Mutating a nanobody against a bacterial NIPSNAP domain-containing protein

The target, a NIPSNAP domain-containing protein: MAKEYQLRMYDVAEGKMDDFLAIFPAVVEARRSVGFDVVGVWTIPEENKFVWIVSTEAPGGIDALADAYHASPLRAAIHPEPASFLDKIETVSMQAVAF

The starting nanobody, numbered sequentially along the chain: QVQLVESGGGLVQAGGSLRLSCAASGRSLENYVVGWFRQAPGKEREIVGAIKVIIGETYYADSVRGRVTISRDYAQNTVYLQMNSLKPEDTAVYYCAAGEFNRKADVPDESTYKYWGQGTQVTVSS

This is the structural model for those sequences.
């Protein structure tokens, strides 16, 4: 059972990083409730970017859990909409490298 | 890569309704802008409407405003185009298309969309 990883890279809207950071703990709670692990969370302040890595061992992988997350009650309760603070979202699947 | 398949097209009488489906596979649509376009014979392809899936924000072209609704279904990884009060001029091939979420994207511009379905025919008879 291979662990799947996803890098999530956000361009945060001008002046909205504090607002986004304030709501982000609720996002983490909702993600965990459907089976995501949160591997790490960072900002890149000079670029006004927010970056985080999630993972899962769940059958259907990251995309199935993303759909479950958006259908979940905890996600529905998050206000304002977290993506309203973002200009751009990019996600990339990653493979772990053993060493 | 996301793959898109349209369905729900067909023949309908003027004044009728149809719901088109854009089913996605390969990737969740959560972080995509999904647009519906149409192309009538002899005309350029044009935007019908779009949804920025994650925020639920919709756009509708003036020619269809008030007659169409775009919605999303995360569980089915599908975006719908509900069309009501159909007119013969709505006859076209309808395409769904997807591009990565960008809040400032130029939604009517086809270059916003990287992935395209094969299209589904809608024919409205008078």
């Amino acid at each position: 059972m291979a662990k799947e990883y996803q890098l999530r890279m956000y361009d945060v809207a001008e002046g909205k990083m504090d607002d986004f950071l304030a709501i982000f703990p609720a996002v983490v709670e909702a993600r965990r409730s459907v089976g995501f692990d949160v591997v790490g969370v960072w900002t890149i302040p000079e670029e006004n970017k927010f970056v985080w890595i999630v993972s899962t061992e769940a059958p259907g992988g990251i995309d199935a859990l993303a759909d479950a997350y958006h259908a979940s009650p905890l996600r529905a309760a998050i206000h304002p909409e977290p993506a309203s603070f973002l200009d751009k979202i990019e996600t990339v699947s990653m493979q772990a490298v053993a060493f | 890569q996301v793959q898109l398949v349209e369905s729900g097209g067909g023949l309908v009488q003027a004044g009728g309704s149809l719901r088109l489906s854009c089913a996605a596979s390969g990737r969740s649509l959560e972080n995509y802008v999904v647009g519906w376009f149409r192309q009538a014979p002899g005309k350029e392809r044009e935007i019908v409407g779009a949804i920025k899936v994650i925020i639920g924000e919709t756009y509708y072209a003036d020619s269809v405003r008030g007659r169409v609704t775009i919605s999303r279904d995360y569980a089915q990884n599908t975006v719908y185009l509900q069309m009501n009060s159909l007119k013969p001029e709505d006859t076209a091939v309808y395409y769904c298309a997807a591009g990565e979420f960008n809040r400032k994207a130029d939604v009517p511009d086809e270059s916003t969309y990287k992935y395209w379905g094969q299209g589904t025919q809608v024919t409205v008879s008078s």

Every structure and binding outcome here is a computed prediction, not an experimental measurement.

What does Ile55Leu do in the nanobody's CDR2, where isoleucine rests against the target's Glu81 and Ala83? Predicted affinity is higher, and this design becomes the incumbent, the one later mutations build on and are compared with. Leucine keeps Ala83 but loses Glu81, so added contact does not explain the gain. Its different branching may simply fit better.

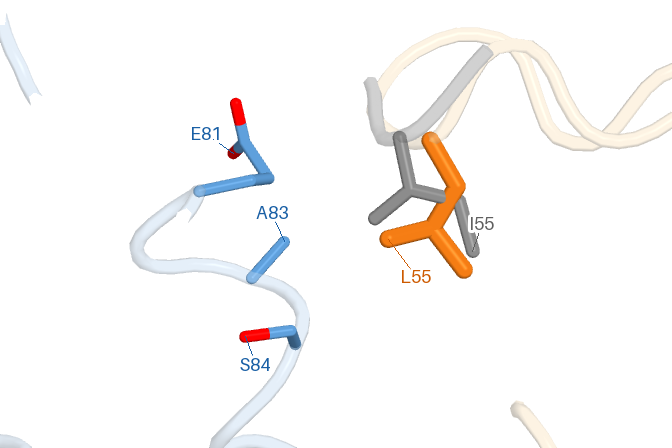
Ile55Leu beside target Glu81, Ala83 and Ser84, with the old side chain gray, the new one orange and target residues blue. The close-ups each come from a single predicted structure, whose polar contacts are dashed; the description keeps to bonds found in a majority of the models.

In CDR1, Gly26 only grazes target Asp63, so what comes of Gly26Phe? Predicted affinity is about the same, and glycine stays. The ring also just skims Asp63, apparently finding no surface to bury against. Nanobody Asn77 meets target Asp67, to no evident benefit.

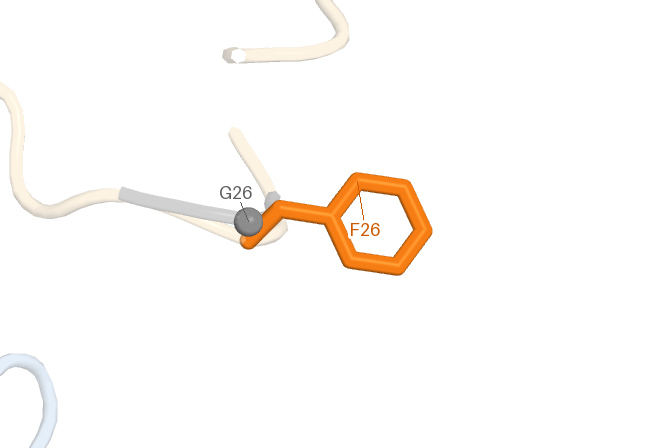
Gly26Phe, with no target residue near enough to draw.

Phe101 in CDR3 lies across target Asp87, Lys88 and Ile89, with a backbone hydrogen bond to Ile89. How does Phe101Val fare? Predicted affinity is far lower, and the mutation is dropped. The backbone bond survives, but the packing disappears. Nanobody Arg103 also loses hydrogen bonds to target Ala83 and Ser84, while nanobody Arg27 switches from target Thr91 to Ser93. The ring probably both covers this strand and steadies its own loop.

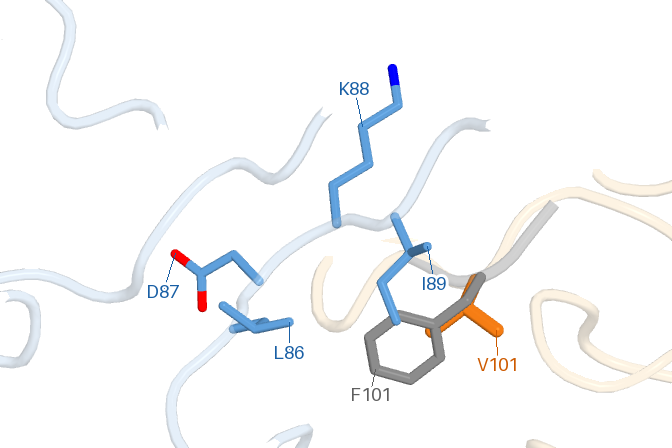
Phe101Val against target Leu86, Asp87, Lys88 and Ile89.

What about Arg103Leu, replacing a CDR3 arginine that forms a salt bridge with target Asp87 and hydrogen bonds to the backbone of Ala83, Ser84 and Leu86? The design has lower predicted affinity, so arginine remains. Leucine retains only packing and a backbone hydrogen bond with Asp87. A hydrocarbon side chain can neither pair with an acid nor donate hydrogen bonds, which likely accounts for the loss.

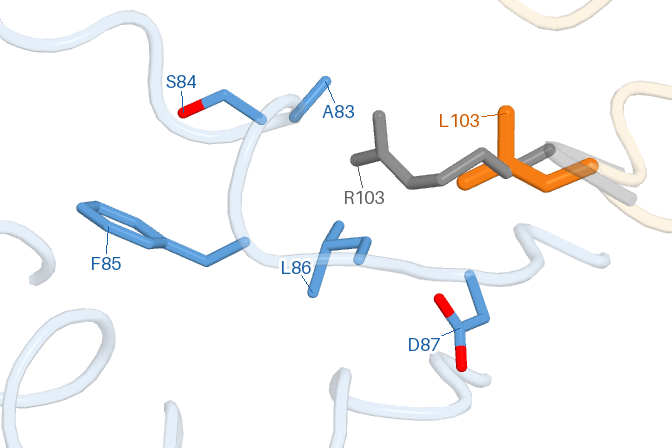
Arg103Leu beside target residues Ala83 through Asp87.

Ile54 in CDR2 sits against target Ala83. What happens with Ile54Phe? Predicted affinity falls steeply, and the incumbent stands. The ring still contacts only Ala83. Nanobody Glu30 and Asn102 pick up target Ala66 and Lys88 respectively, while nanobody Lys104 loses its salt bridge to target Asp87. These scattered shifts suggest that the bulky ring disturbs how the nanobody sits.

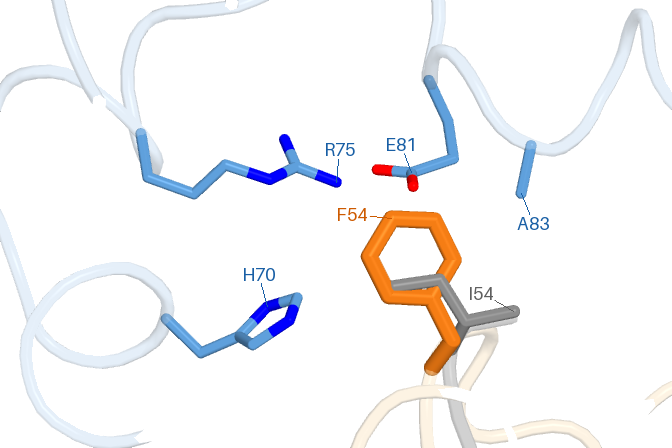
Ile54Phe among target His70, Arg75, Glu81 and Ala83.

Glu30 in CDR1 forms salt bridges with target Arg8 and Arg31 and a hydrogen bond with His70, while Glu100 in CDR3 lies near the like-charged target Glu90. Where does Glu30Arg + Glu100Met lead? It leads to much lower predicted affinity, and neither mutation is kept. Methionine settles against target Ile89, Glu90 and Thr91. Arg30 holds His70 but forfeits the salt bridges, and nanobody Ser28 lets go of target Asp63 and Asp67. A positive charge facing arginines is the likelier culprit, though this round cannot separate the mutations.

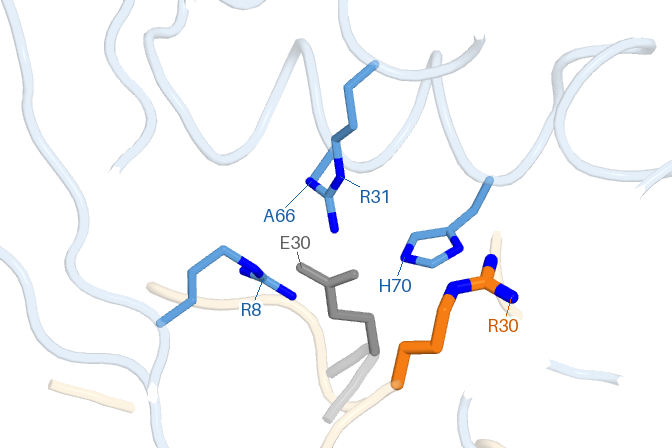
Glu30Arg facing target Arg8, Arg31, Ala66 and His70.

How does Ser28Tyr + Arg103Leu turn out, given that CDR1's Ser28 hydrogen-bonds to target Asp63 and Asp67, and Arg103 grips the target from Ala83 to Asp87? Predicted affinity is far lower, and both are discarded. No reliable bound arrangement emerges, so there are no new contacts to read. Arg103Leu alone was less damaging, suggesting that tyrosine adds harm, perhaps by crowding the helix that serine nestles against.

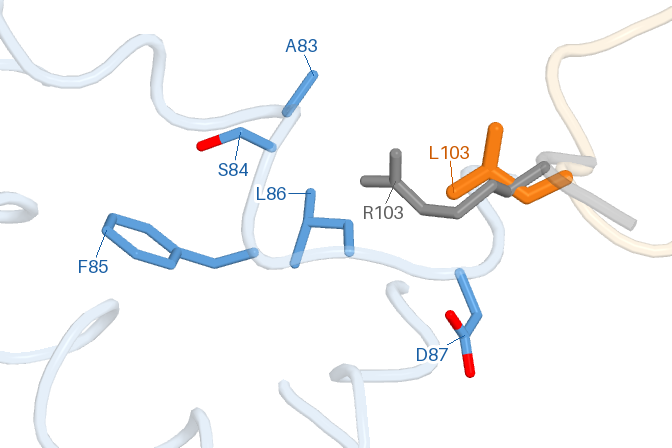
The Arg103Leu half of the pair, with target residues Ala83 through Asp87.

Back at Ile54, which leans on target Ala83, what is the effect of Ile54Tyr? Predicted affinity drops sharply, so isoleucine stays. Tyrosine reaches target His70 and Ile89 as well as Ala83, and nanobody Phe101 gains target Leu86. More contact evidently need not mean a better fit. Both aromatics do badly here, which points to a space suited to a compact side chain.

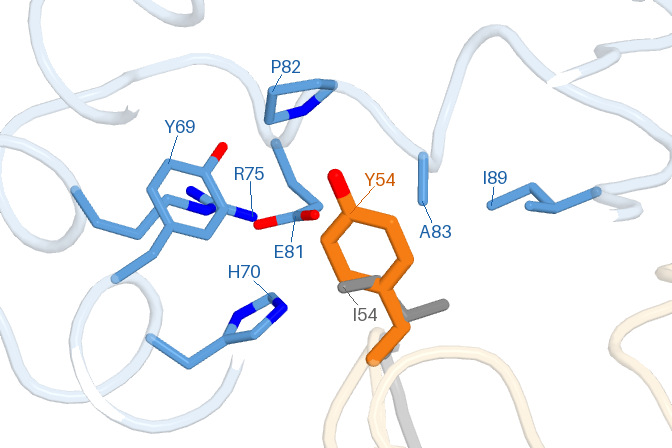
Ile54Tyr surrounded by target Tyr69, His70, Arg75, Glu81, Pro82, Ala83 and Ile89.

With nanobody Glu100 close to the negative charge of target Glu90, what does Glu100Arg bring? Predicted affinity holds roughly level, and the mutation is not adopted. Arginine does form a salt bridge with Glu90. Water may screen this pair enough that turning repulsion into attraction counts for little.

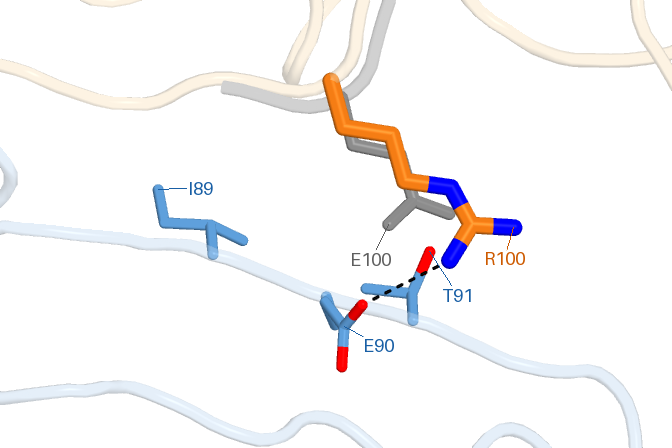
Glu100Arg near target Ile89, Glu90 and Thr91.

Asn102 in CDR3 lightly brushes target Asp87 and Lys88. How does Asn102Lys compare? There is no clear change in predicted affinity, and asparagine remains. Lysine lies against Lys88, bringing like charges together, and nanobody Lys104 loses its bridge to Asp87. Either the packing offsets these costs or none of them matters much.

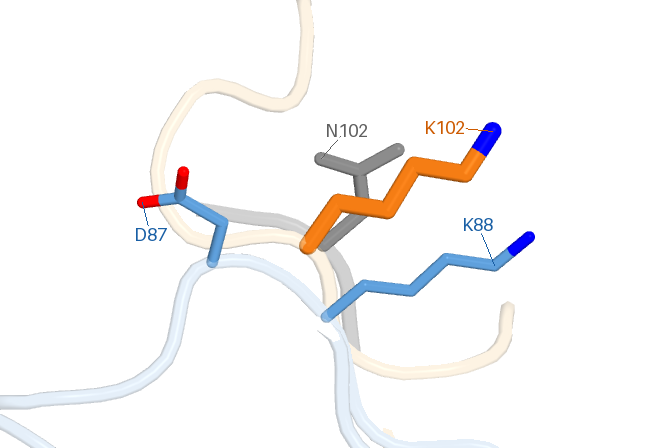
Asn102Lys next to target Asp87 and Lys88.

What follows from Leu55Gln + Arg103Lys, where leucine covers target Ala83 and arginine bonds to Ala83, Ser84, Leu86 and Asp87? The incumbent stays, because the pair lowers predicted affinity. Glutamine still touches Ala83. Lysine keeps hydrogen bonds to the backbone of Ser84 and Leu86 but not Ala83, and neither it nor nanobody Lys104 forms a salt bridge with Asp87. Arginine's broad, forked tip may be needed to serve all these partners, although polar glutamine could share the blame.

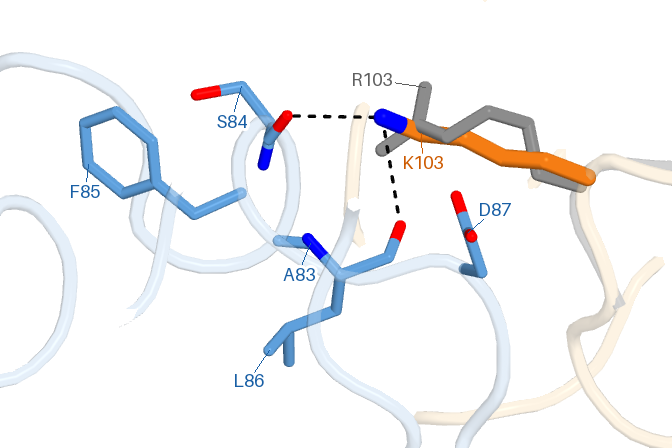
Arg103Lys alongside target residues Ala83 through Asp87.

And Leu55Phe, at the CDR2 leucine resting on target Ala83? Predicted affinity is lower, and leucine is retained. The ring spreads over Glu81, Ala83 and Ser84. Both isoleucine and phenylalanine touch Glu81 and trail leucine, so pressing a nonpolar group against that acid may carry a cost.

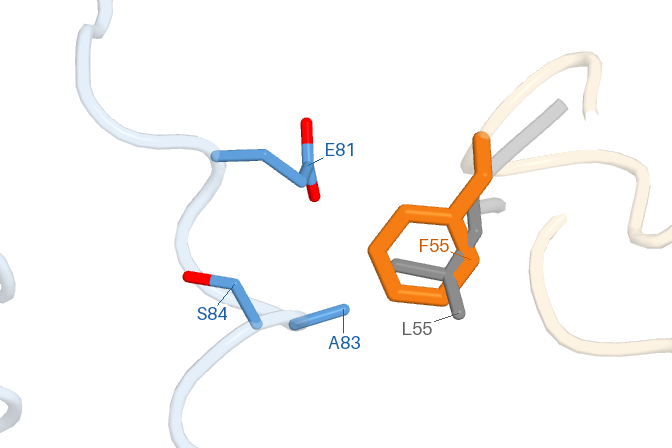
Leu55Phe over target Glu81, Ala83 and Ser84.

Asn31 in CDR1 contacts target Ile89. What does Asn31Asp change? Predicted affinity rises, making this the new incumbent. Aspartate preserves the Ile89 contact and adds a salt bridge to target Arg8. Being nearly the same shape as asparagine, it probably supplies a complementary charge without upsetting the fit.

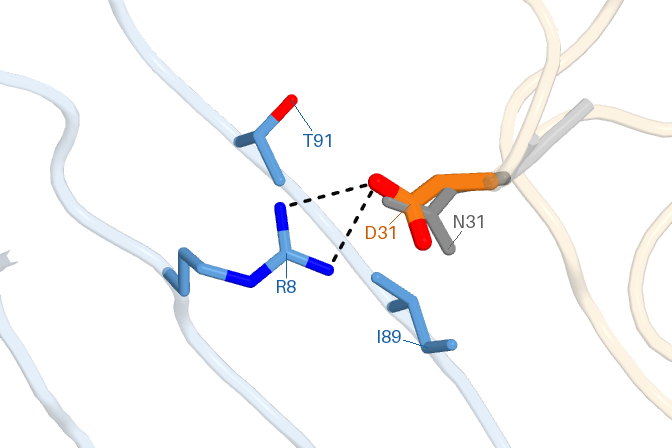
Asn31Asp with target Arg8, Ile89 and Thr91.

What results from Asn102Asp, where the nanobody's asparagine makes only glancing contact with target Asp87 and Lys88? Predicted affinity is essentially unchanged, and the incumbent carries on. Aspartate rests against Lys88 without forming a salt bridge. Since neither charge makes a difference, position 102 seems to be peripheral.

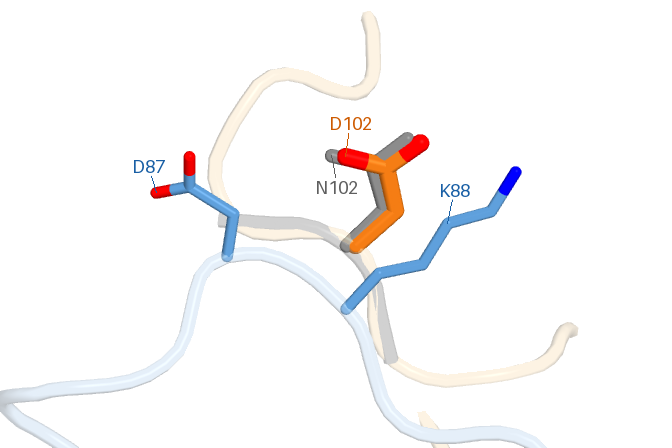
Asn102Asp beside target Asp87 and Lys88.

In CDR3, Gly99 has no lasting contact with the target, and Glu100 now presses against the like-charged target Glu90. How does Gly99Val + Glu100Leu do? Predicted affinity is higher, and both mutations join the incumbent. Valine makes no stable target contact, leucine only skims Ile89, Glu90 and Thr91, and nanobody Lys104 loses its bridge to target Asp87. The contacts explain little. Removing the repulsion may help, though Glu100Arg did that to no effect, or valine may stiffen the loop. Neither mutation can be credited alone.

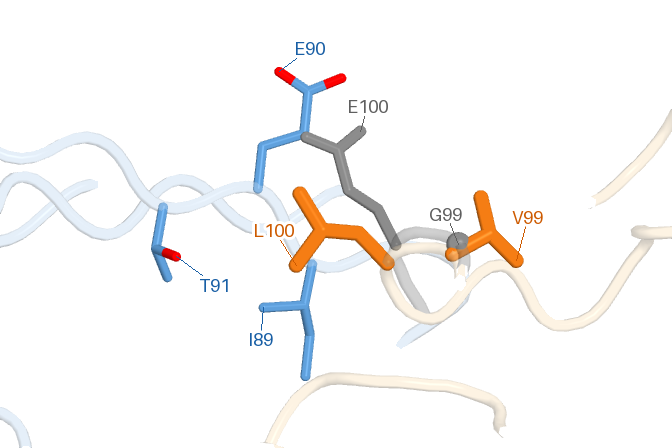
Gly99Val + Glu100Leu near target Ile89, Glu90 and Thr91.

Nanobody Glu30 pairs with target Arg8 and Arg31, touches Ala66 and hydrogen-bonds to His70. What is the result of Glu30Asp? Lower predicted affinity leaves glutamate in place. Aspartate still touches His70, but loses the salt bridges and the hydrogen bond and lies near the negative target Asp67. Shorter by one carbon, it apparently cannot deliver its charge to the arginines.

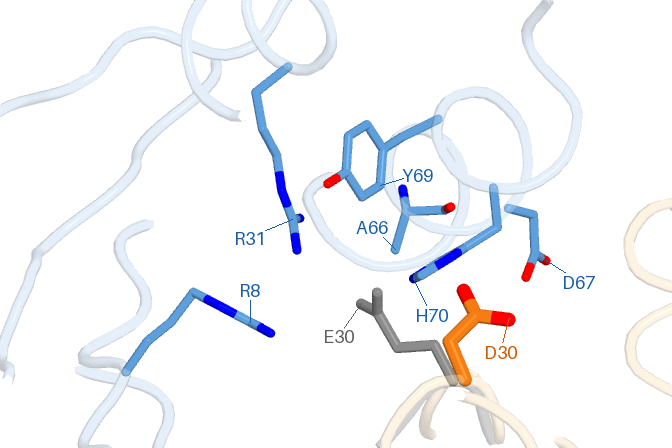
Glu30Asp among target Arg8, Arg31, Ala66, Asp67, Tyr69 and His70.

How does Asp31Ser + Leu100Ile compare, when the nanobody's aspartate engages target Arg8 and Ile89 and its leucine grazes Ile89, Glu90 and Thr91? Predicted affinity declines, and the pair is set aside. Serine keeps Ile89 but loses Arg8, while isoleucine lies against Glu90. Nanobody Phe101 and Asn102 slip off target Asp87 and Lys88 respectively. The missing salt bridge is a plausible cause, consistent with the gain from Asn31Asp, but isoleucine may contribute.

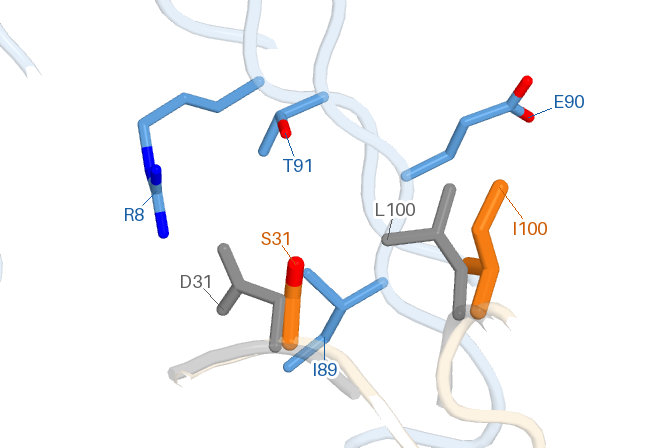
Asp31Ser + Leu100Ile with target Arg8, Ile89, Glu90 and Thr91.

The best design overall carries Asn31Asp + Ile55Leu + Gly99Val + Glu100Leu, with a confidently modelled interface and far higher predicted affinity than the start: QVQLVESGGGLVQAGGSLRLSCAASGRSLEDYVVGWFRQAPGKEREIVGAIKVILGETYYADSVRGRVTISRDYAQNTVYLQMNSLKPEDTAVYYCAAVLFNRKADVPDESTYKYWGQGTQVTVSS

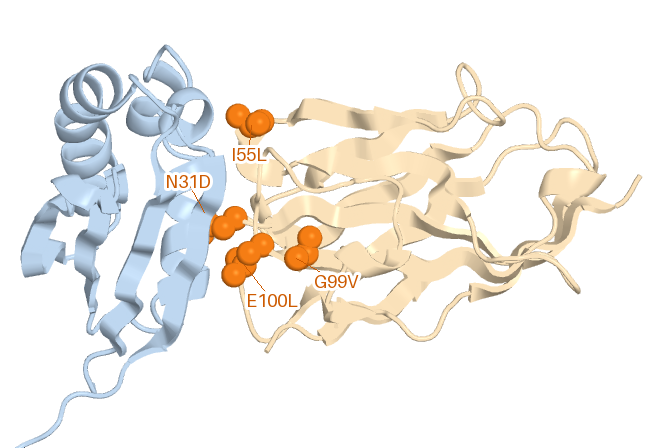
The final complex, with the target pale blue, the nanobody pale orange and side chains that differ from the start as orange spheres.

For this target, the predictions favor acids in CDR1: glutamate at 30, long enough to reach target Arg8 and Arg31, and aspartate at 31, also paired with Arg8. They favor keeping the small, polar Ser28 against the target's Asp63 and Asp67. In CDR2 they prefer aliphatic Ile54 and Leu55 over target Ala83. In CDR3 they call for the ring of Phe101 across target Asp87 to Ile89, and for Arg103 to bond with Asp87 and the nearby backbone. The nonpolar Val99 and Leu100 are favored as a pair, while positions 26 and 102 tolerate the changes tried and Lys104's salt bridge appears dispensable.

The predictions argue against aromatics at 54 and 55, shrinking Phe101, replacing Arg103, and shortening or probably reversing the charged side chain at 30. They also caution that a new contact or salt bridge is not in itself an improvement.